# Fitting a minibinder to a DUF1048 protein

A tryptophan near the start of the target's chain offers a broad aromatic face at one end of a mostly helical site, rich in methionines and lysines. The target is a DUF1048 domain-containing protein from Lactobacillaceae, and its partner is a 77-residue minibinder. All structures and binding outcomes here come from computation, not from experiment.

Target sequence: MKISWKKMREDKKWYRDYQAKEKELPETYQTAIKALDAYLMQFWGTDEFMNLLDDMLAIFQENASENVPINALVGDDPVAFADELLAQYQQATWMRKQQDKLRNAFKALKS

Starting binder: PPNEDEPLTLEELTQAVVDDYRAYRAAKAAGDEDNADLGLFLHLQNGKYLMRFIRDNGVPPESVAEVEAEFRRNGIL

In silico complex, binder last:
């Protein structure tokens, strides 16, 4: 992947937008998602992890709008909640790698 | 700014990673949690881009050593 100044500016805007959306959540949700952000930040900030954060935020927004208590959403172990989300994205990342290998193999046939 | 679409150089990526870390540290010291979180996110994101650049472009060991020396001067390593 080629990285440009445009990509860096887009990443910054994305994260600022993400933070703004977090601030619209109820206070207990804000506390929870900030703690999850800190935990998940230990696992590389690629496009795949940005999608993970977006999906987590969407889950939080939906459950907050339905007045679900934060403990009912996250459960007894917030690490287990976070690790389950991470595992789903690690599996999706592996699948994308296989799809890219297939596409690249066919690019060589078209030259 | 013109040519934002051009790929970054090793030096530009290295400096971006260092600058993000400095912004993180300054925001943390000022109690600016939002900008500290932003700085840390960008530091980690651009750090991954830098590591990918080094791997994909066969950066010679002496150039990697210069990146590491710059990181040590800034308290990153």
């Amino acid at each position: 992947m080629k990285i440009s100044w445009k990509k860096m500016r887009e990443d910054k805007k994305w994260y600022r937008d993400y933070q703004a959306k977090e601030k619209e959540l109820p206070e207990t949700y804000q506390t929870a998602i900030k703690a999850l952000d800190a935990y998940l930040m230990q696992f590389w900030g690629t496009d795949e992890f940005m999608n993970l954060l977006d999906d987590m935020l969407a889950i939080f927004q939906e459950n907050a709008s339905e007045n679900v208590p934060i403990n009912a959403l996250v459960g007894d172990d917030p690490v287990a909640f976070a690790d389950e989300l991470l595992a789903q994205y690690q599996q999706a990342t592996w699948m994308r790698k296989q799809q890219d290998k297939l596409r690249n193999a066919f690019k060589a046939l078209k030259s | 700014p013109p040519n934002e679409d051009e790929p970054l150089t090793l030096e530009e990526l290295t400096q971006a990673v260092v600058d993000d870390y400095r912004a993180y540290r300054a925001a943390k010291a000022a109690g600016d949690e939002d900008n500290a979180d932003l700085g840390l996110f960008l530091h980690l994101q651009n750090g991954k881009y830098l590591m990918r650049f080094i791997r994909d472009n066969g950066v010679p060991p002496e150039s990697v050593a210069e990146v590491e020396a710059e990181f040590r001067r800034n308290g990153i390593l």

Each variant is compared with the parent, the best design so far. Edited residues always belong to the binder, and the residues they touch belong to the target.

## 1. p.Glu4Asp + p.Asp37Ala

Binder Glu4 forms a salt bridge with target Arg9, as Asp37 does with target Lys34. What happens when the first acid is shortened and the second removed?

Predicted affinity holds steady, and the parent stays. Asp4 still reaches Arg9, while Ala37 loses its bridge. That bridge may be dispensable, or offset by a new one between binder Arg52 and target Asp47.

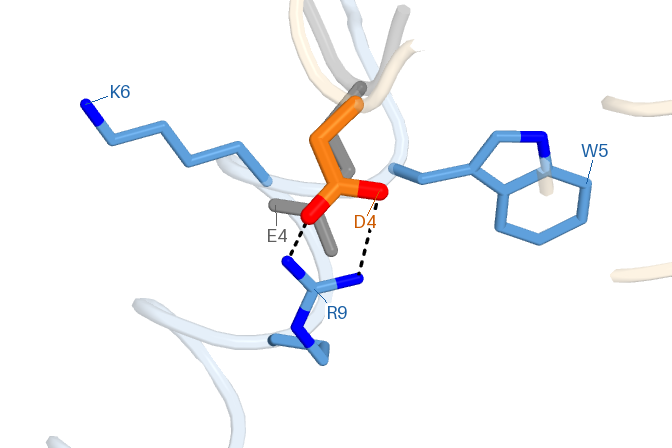
p.Glu4Asp beside target Trp5, Lys6 and Arg9, with the old side chain gray, the new one orange and target residues blue. These views use one predicted model apiece and draw its polar contacts as dashes; some don't hold up in repeat predictions, and the text doesn't count them.

## 2. p.Asp34Ser + p.Leu38Gly

In the binder's second helix, Asp34 pairs with target Lys23, and Leu38 rests against Lys12, Tyr15 and Arg16. How do smaller residues fare?

The variant scores far below the parent. Ser34 hydrogen-bonds to Gln19, Gly38 hardly reaches the target, and the bridges to Lys23 and Lys34 disappear. Glycine probably leaves a hollow and loosens the helix, though its effect is not isolated.

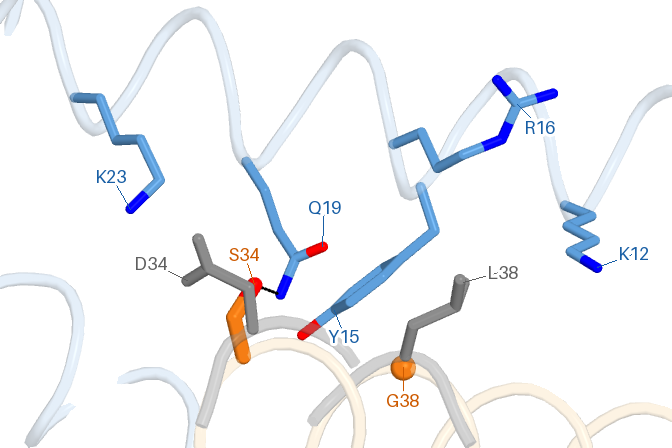
p.Asp34Ser + p.Leu38Gly with target Lys12, Tyr15, Arg16, Gln19 and Lys23.

## 3. p.Asp34Ser + p.Leu40Phe

What if the same serine comes with a phenylalanine replacing Leu40, which touches target Met41?

This pair scores level with the parent. Ser34 keeps the backbone hydrogen bond to Gln19 without the Lys23 bridge, and Phe40 only grazes Met41. With serine tolerated here, glycine becomes the likely cause of the previous loss.

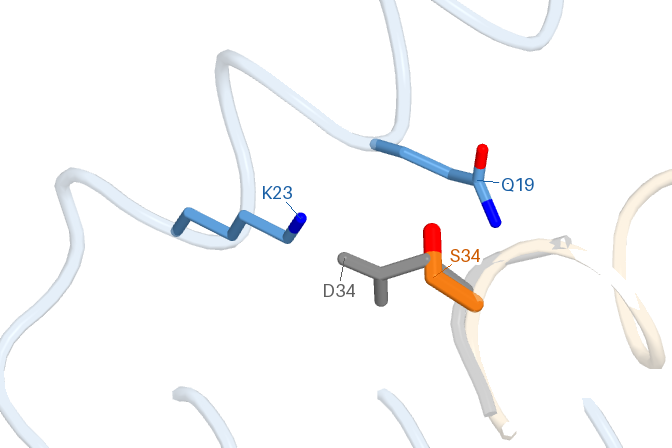
p.Asp34Ser near target Gln19 and Lys23.

## 4. p.Leu44Phe + p.Tyr49Phe

Leu44 touches target Met41, while Tyr49 lies against Met1, Ile3 and Lys7 and hydrogen-bonds to Asp11. What does phenylalanine do at both positions?

Predicted affinity hardly moves. Phe44 adds contact with Trp44, and Phe49 keeps its packing but lacks the hydroxyl for Asp11. Either that bond matters little or the two edits cancel.

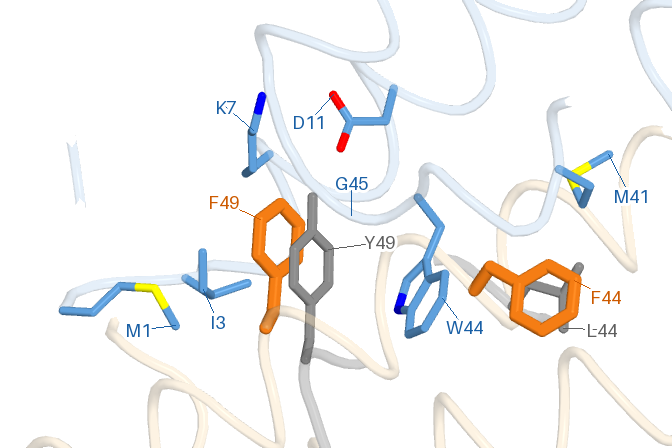
p.Leu44Phe + p.Tyr49Phe with target Met1, Ile3, Lys7, Asp11, Met41 and Trp44.

## 5. p.Leu8Tyr + p.Glu12Tyr

Leu8, in the binder's opening loop, nestles among target Ile3, Ser4, Trp5 and Met8. Glu12, on the first helix, also meets Trp5. How does this patch take two tyrosines?

Predicted affinity falls. Both rings reach Met8, and Tyr8 finds new hydrogen bonds, but its backbone pairing with Ile3 is lost, as is binder Ala16's contact with Met8. The added bulk may displace the loop.

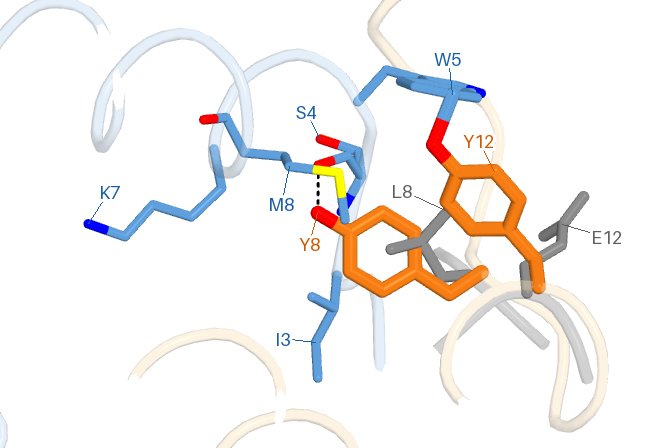
p.Leu8Tyr + p.Glu12Tyr with target Ile3, Ser4, Trp5 and Met8.

## 6. p.Phe41Tyr + p.Asn46His

Binder Phe41 sits among target Trp14, Tyr15, Met41 and Met50, and Asn46 touches Met8. What follows from enlarging each a little?

The variant ties with the parent. Tyr41 exchanges Met50 for target Phe49. His46 gains a hydrogen bond to Asp11 as binder Gln45 loses its own, so the trades may balance.

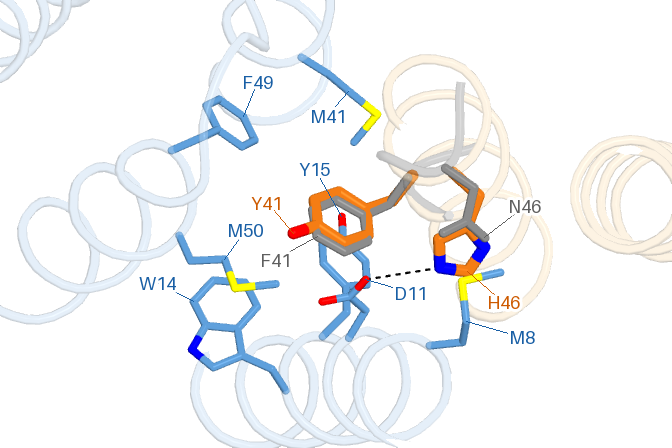
p.Phe41Tyr + p.Asn46His with target Met8, Asp11, Trp14, Tyr15, Phe49 and Met50.

## 7. p.Leu38Ile + p.Arg52Val

Leu38 covers target Lys12, Tyr15 and Arg16, whereas Arg52 merely brushes Met1 and Thr46. How do beta-branched replacements compare?

They leave predicted affinity about where it is. Ile38 keeps leucine's partners and adds Gln19, and Val52 settles against Met1. Isoleucine plausibly supplies the nonpolar bulk that glycine lacks.

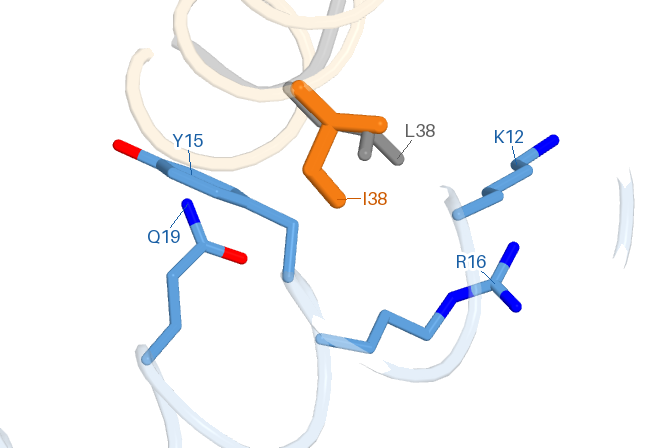
p.Leu38Ile among target Lys12, Tyr15, Arg16 and Gln19.

## 8. p.Glu4Asp + p.Leu42Met

Glu4 pairs its backbone with target Trp5 and Lys6, and Leu42 lies against Asp11 and Lys12. Do a shorter acid and a more flexible hydrophobic chain shift the balance?

The variant scores much like the parent. Asp4 loses the backbone bond to Trp5 but keeps the Arg9 bridge. Met42 extends to Met8 and seems able to do leucine's job.

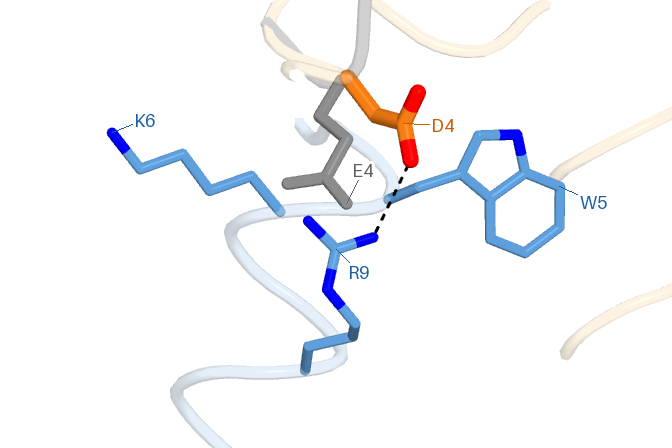
p.Glu4Asp next to target Trp5, Lys6 and Arg9.

## 9. p.Glu6Leu + p.Asp34Pro

Loop residue Glu6 skims target Ile3, Ser4 and Trp5, while Asp34 engages Gln19 and Lys23. What comes of removing both charges?

Predicted affinity is essentially unchanged. Leu6 stays peripheral, and Pro34 retains the backbone bond to Gln19. The bridges to target Lys23 and Lys34 both vanish, suggesting that they contribute little.

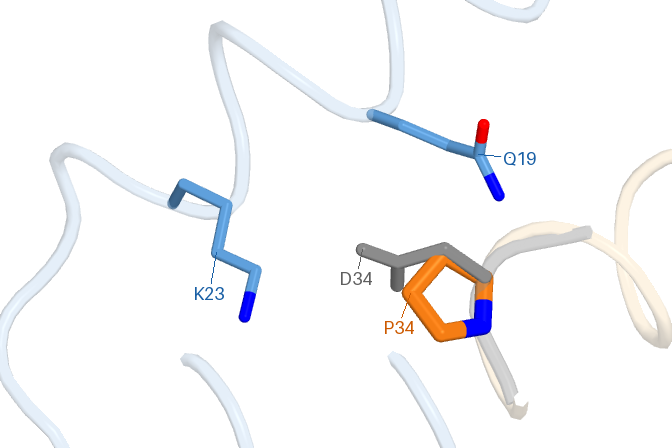
p.Asp34Pro beside target Gln19 and Lys23.

## 10. p.Leu40Ile + p.Asn46Thr

Leu40 and Asn46 each touch a target methionine, Met41 and Met8 respectively. What if both side chains branch closer to the backbone?

The result is on a par with the parent. Thr46 still meets Met8, while Ile40 makes no lasting contact, so position 40 appears to carry little of the interface.

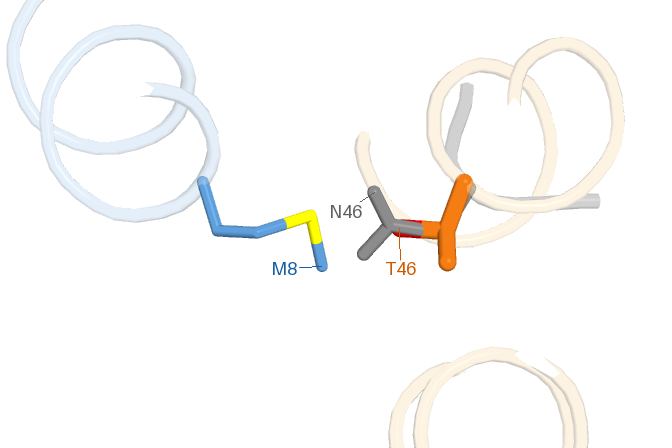
p.Asn46Thr beside target Met8.

## 11. p.Leu8Phe + p.Leu38Thr

Leu8 sits by target Trp5 and Met8, and Leu38 by Lys12, Tyr15 and Arg16. What happens when one turns aromatic and the other small and polar?

Predicted affinity falls steeply. Phe8 keeps leucine's contacts, although binder Glu12 leaves Trp5. Thr38 hydrogen-bonds to Gln19 but gives up Lys12 and Arg16. Lost packing at 38 would fit the glycine result, but Phe8 may share the blame.

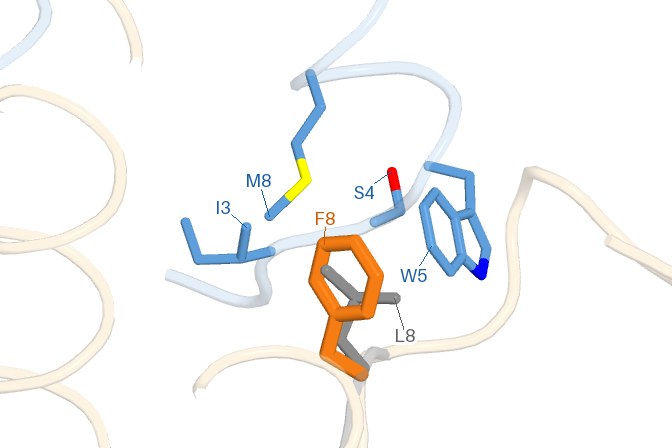
p.Leu8Phe among target Ile3, Ser4, Trp5 and Met8.

## 12. p.Leu8Gln + p.Phe41Tyr

Leu8 meets target Ile3, Trp5 and Met8, and Phe41 occupies the Trp14 and Tyr15 cluster. How do added polar groups fare there?

The variant scores below the parent. Gln8 keeps its backbone bond to Ile3 but loses the packing against it, while Tyr41 retains its partners and adds target Phe49. Since variant 6 tolerates Tyr41, a polar amide in leucine's greasy surroundings is the likelier cost.

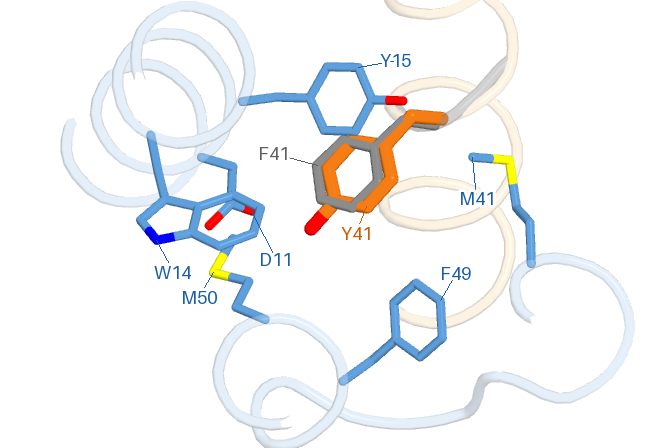
p.Phe41Tyr with target Trp14, Tyr15, Met41, Phe49 and Met50.

## 13. p.Pro2Phe + p.Gln45Ser

Pro2 has no stable partner, whereas Gln45 hydrogen-bonds to target Asp11 and the backbone of Gly45 and Thr46. What does enlarging one and shrinking the other do?

Predicted affinity rises, and this variant becomes the parent. Phe2 lies against target Trp5, and Ser45 gives up glutamine's bonds to sit against Trp44. Covering the tryptophans may explain the gain, though neither edit can be credited alone.

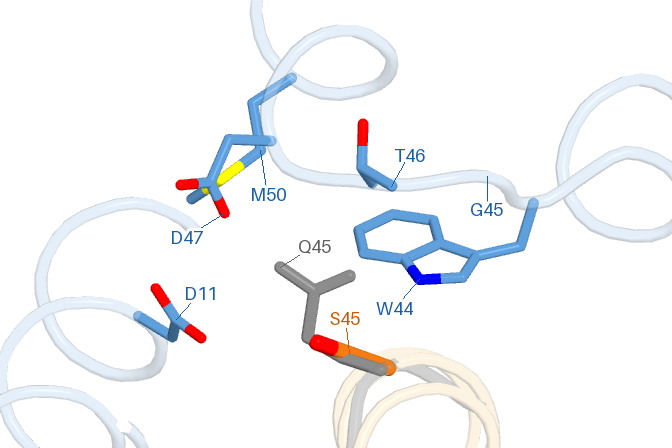
p.Gln45Ser with target Asp11, Trp44, Gly45 and Thr46.

## 14. p.Pro7Glu + p.Lys48Val

In the new parent, Pro7 just grazes target Ile3, and Lys48 leans on Trp44. How does adding an acid while removing a base turn out?

The variant scores above the parent, so both edits carry forward. Glu7 contacts Lys2, Val48 meets Thr46, and binder Tyr49 gains packing with Asp11 and Asp47. A more negative binder may suit this lysine-rich target, or the local fit may improve.

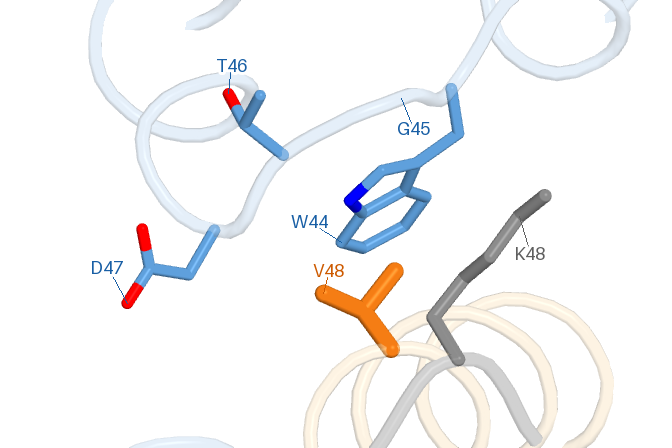
p.Lys48Val beside target Trp44, Gly45, Thr46 and Asp47.

## 15. p.Asp37Ala + p.Asn46Tyr

Asp37 now touches target Tyr15 as well as bridging to Lys34, and Asn46 remains against Met8. What if the first is trimmed and the second gains a large ring?

Predicted affinity falls sharply. Ala37 makes only faint contact. Tyr46 reaches Ile3, Met8 and Asp11, but binder Val48 and Tyr49 lose their newly gained packing. The ring may win its contacts by crowding its neighbours.

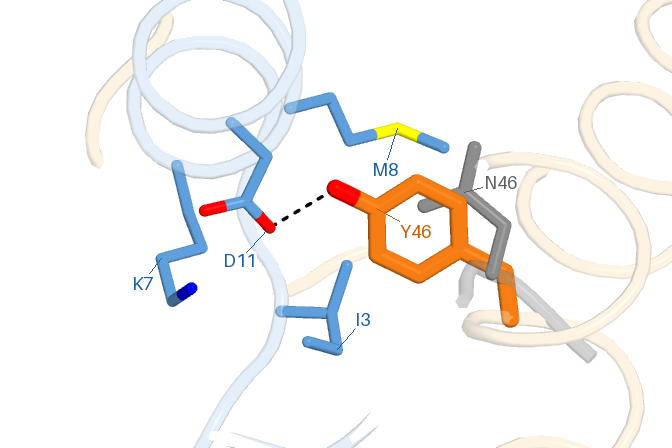
p.Asn46Tyr among target Ile3, Lys7, Met8 and Asp11.

## 16. p.Leu44Tyr + p.Asn46Tyr

How does the same edit beside target Met8 behave when tyrosine also replaces binder Leu44, now resting on target Trp44?

This pair scores below the parent. Tyr44 shifts to Met41, and Tyr46 hydrogen-bonds to the Met8 backbone, while binder Ala16, Asn35 and Leu42 each lose a contact. Given that histidine and threonine are tolerated at 46 in the starting design, tyrosine is plausibly just too large.

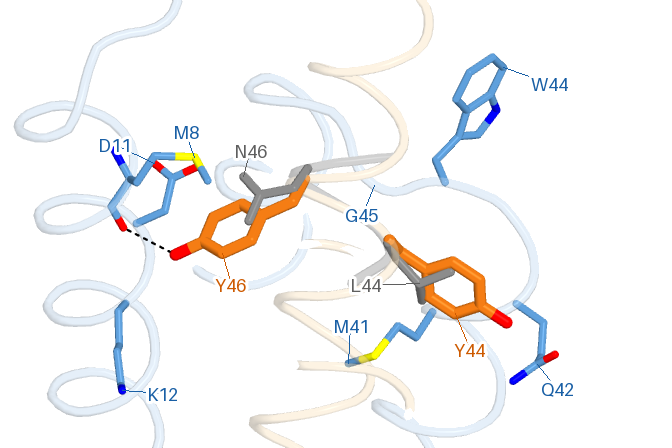
p.Leu44Tyr + p.Asn46Tyr with target Met8, Asp11, Met41 and Trp44.

## 17. p.Asp37Ala + p.Asp56Glu

Asp37 bridges to target Lys34, and Asp56, farther along the second helix, scarcely reaches Met1. What results from trimming one and lengthening the other?

Predicted affinity stays level. Ala37 keeps contact with Tyr15, and Glu56 hydrogen-bonds to the Met1 backbone for no net gain. Alanine is again tolerated, which points to Tyr46 as the main problem in variant 15.

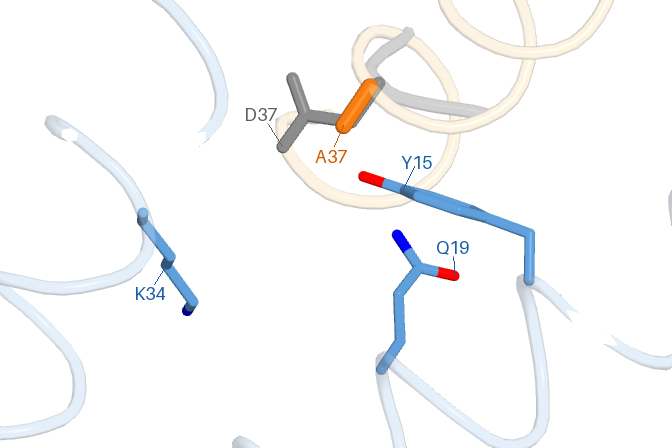
p.Asp37Ala near target Tyr15, Gln19 and Lys34.

## 18. p.Leu44Tyr + p.Asp56Glu

With binder Leu44 against target Trp44 and Asp56 on the fringe of Met1, what do these larger replacements do together?

They score about even with the parent, which is kept. Tyr44 touches Met41 and Trp44 and hydrogen-bonds to Gln42, while Glu56 hardly engages Met1. The contacts do not explain why the extra interactions bring no benefit.

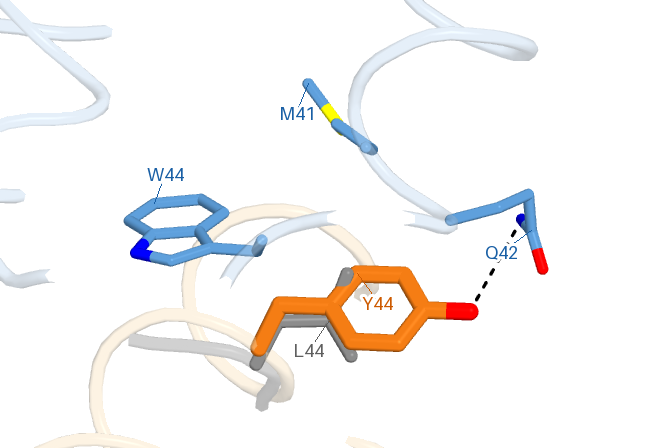
p.Leu44Tyr beside target Met41, Gln42 and Trp44.

## What this target wants

The best design is variant 14, carrying p.Pro2Phe + p.Pro7Glu + p.Gln45Ser + p.Lys48Val. It scores far above the starting binder, and its interface is predicted with confidence.

Final binder: PFNEDEELTLEELTQAVVDDYRAYRAAKAAGDEDNADLGLFLHLSNGVYLMRFIRDNGVPPESVAEVEAEFRRNGIL

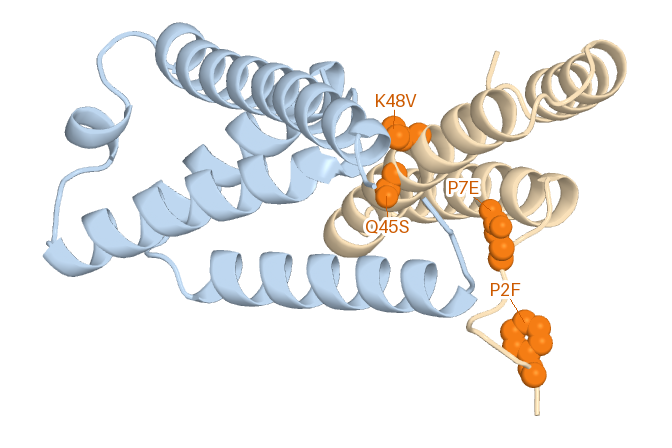
The final complex, with the target pale blue, the binder pale orange and side chains that differ from the start as orange spheres.

The predictions favor medium-sized aliphatic side chains at two binder positions: leucine at 8, with its backbone paired to target Ile3, and leucine or isoleucine at 38, against target Lys12, Tyr15 and Arg16. An aromatic ring at 41 fills the cluster around target Trp14, although nothing nonaromatic is tested there.

They also favor, as pairs, binder Phe2 over target Trp5 with a small serine at 45, and an acid at 7 with a compact valine at 48. Binder positions 34, 37, 40 and 44 appear permissive, and the salt bridges to target Lys23 and Lys34 seem optional.

The choices to avoid, as inferred from paired edits, are glycine or threonine at 38, tyrosine or glutamine at 8, and tyrosine at 46, where modest side chains fit. Phenylalanine at 8 remains suspect. On this surface, the predictions reward well-fitted nonpolar packing more reliably than extra hydrogen bonds.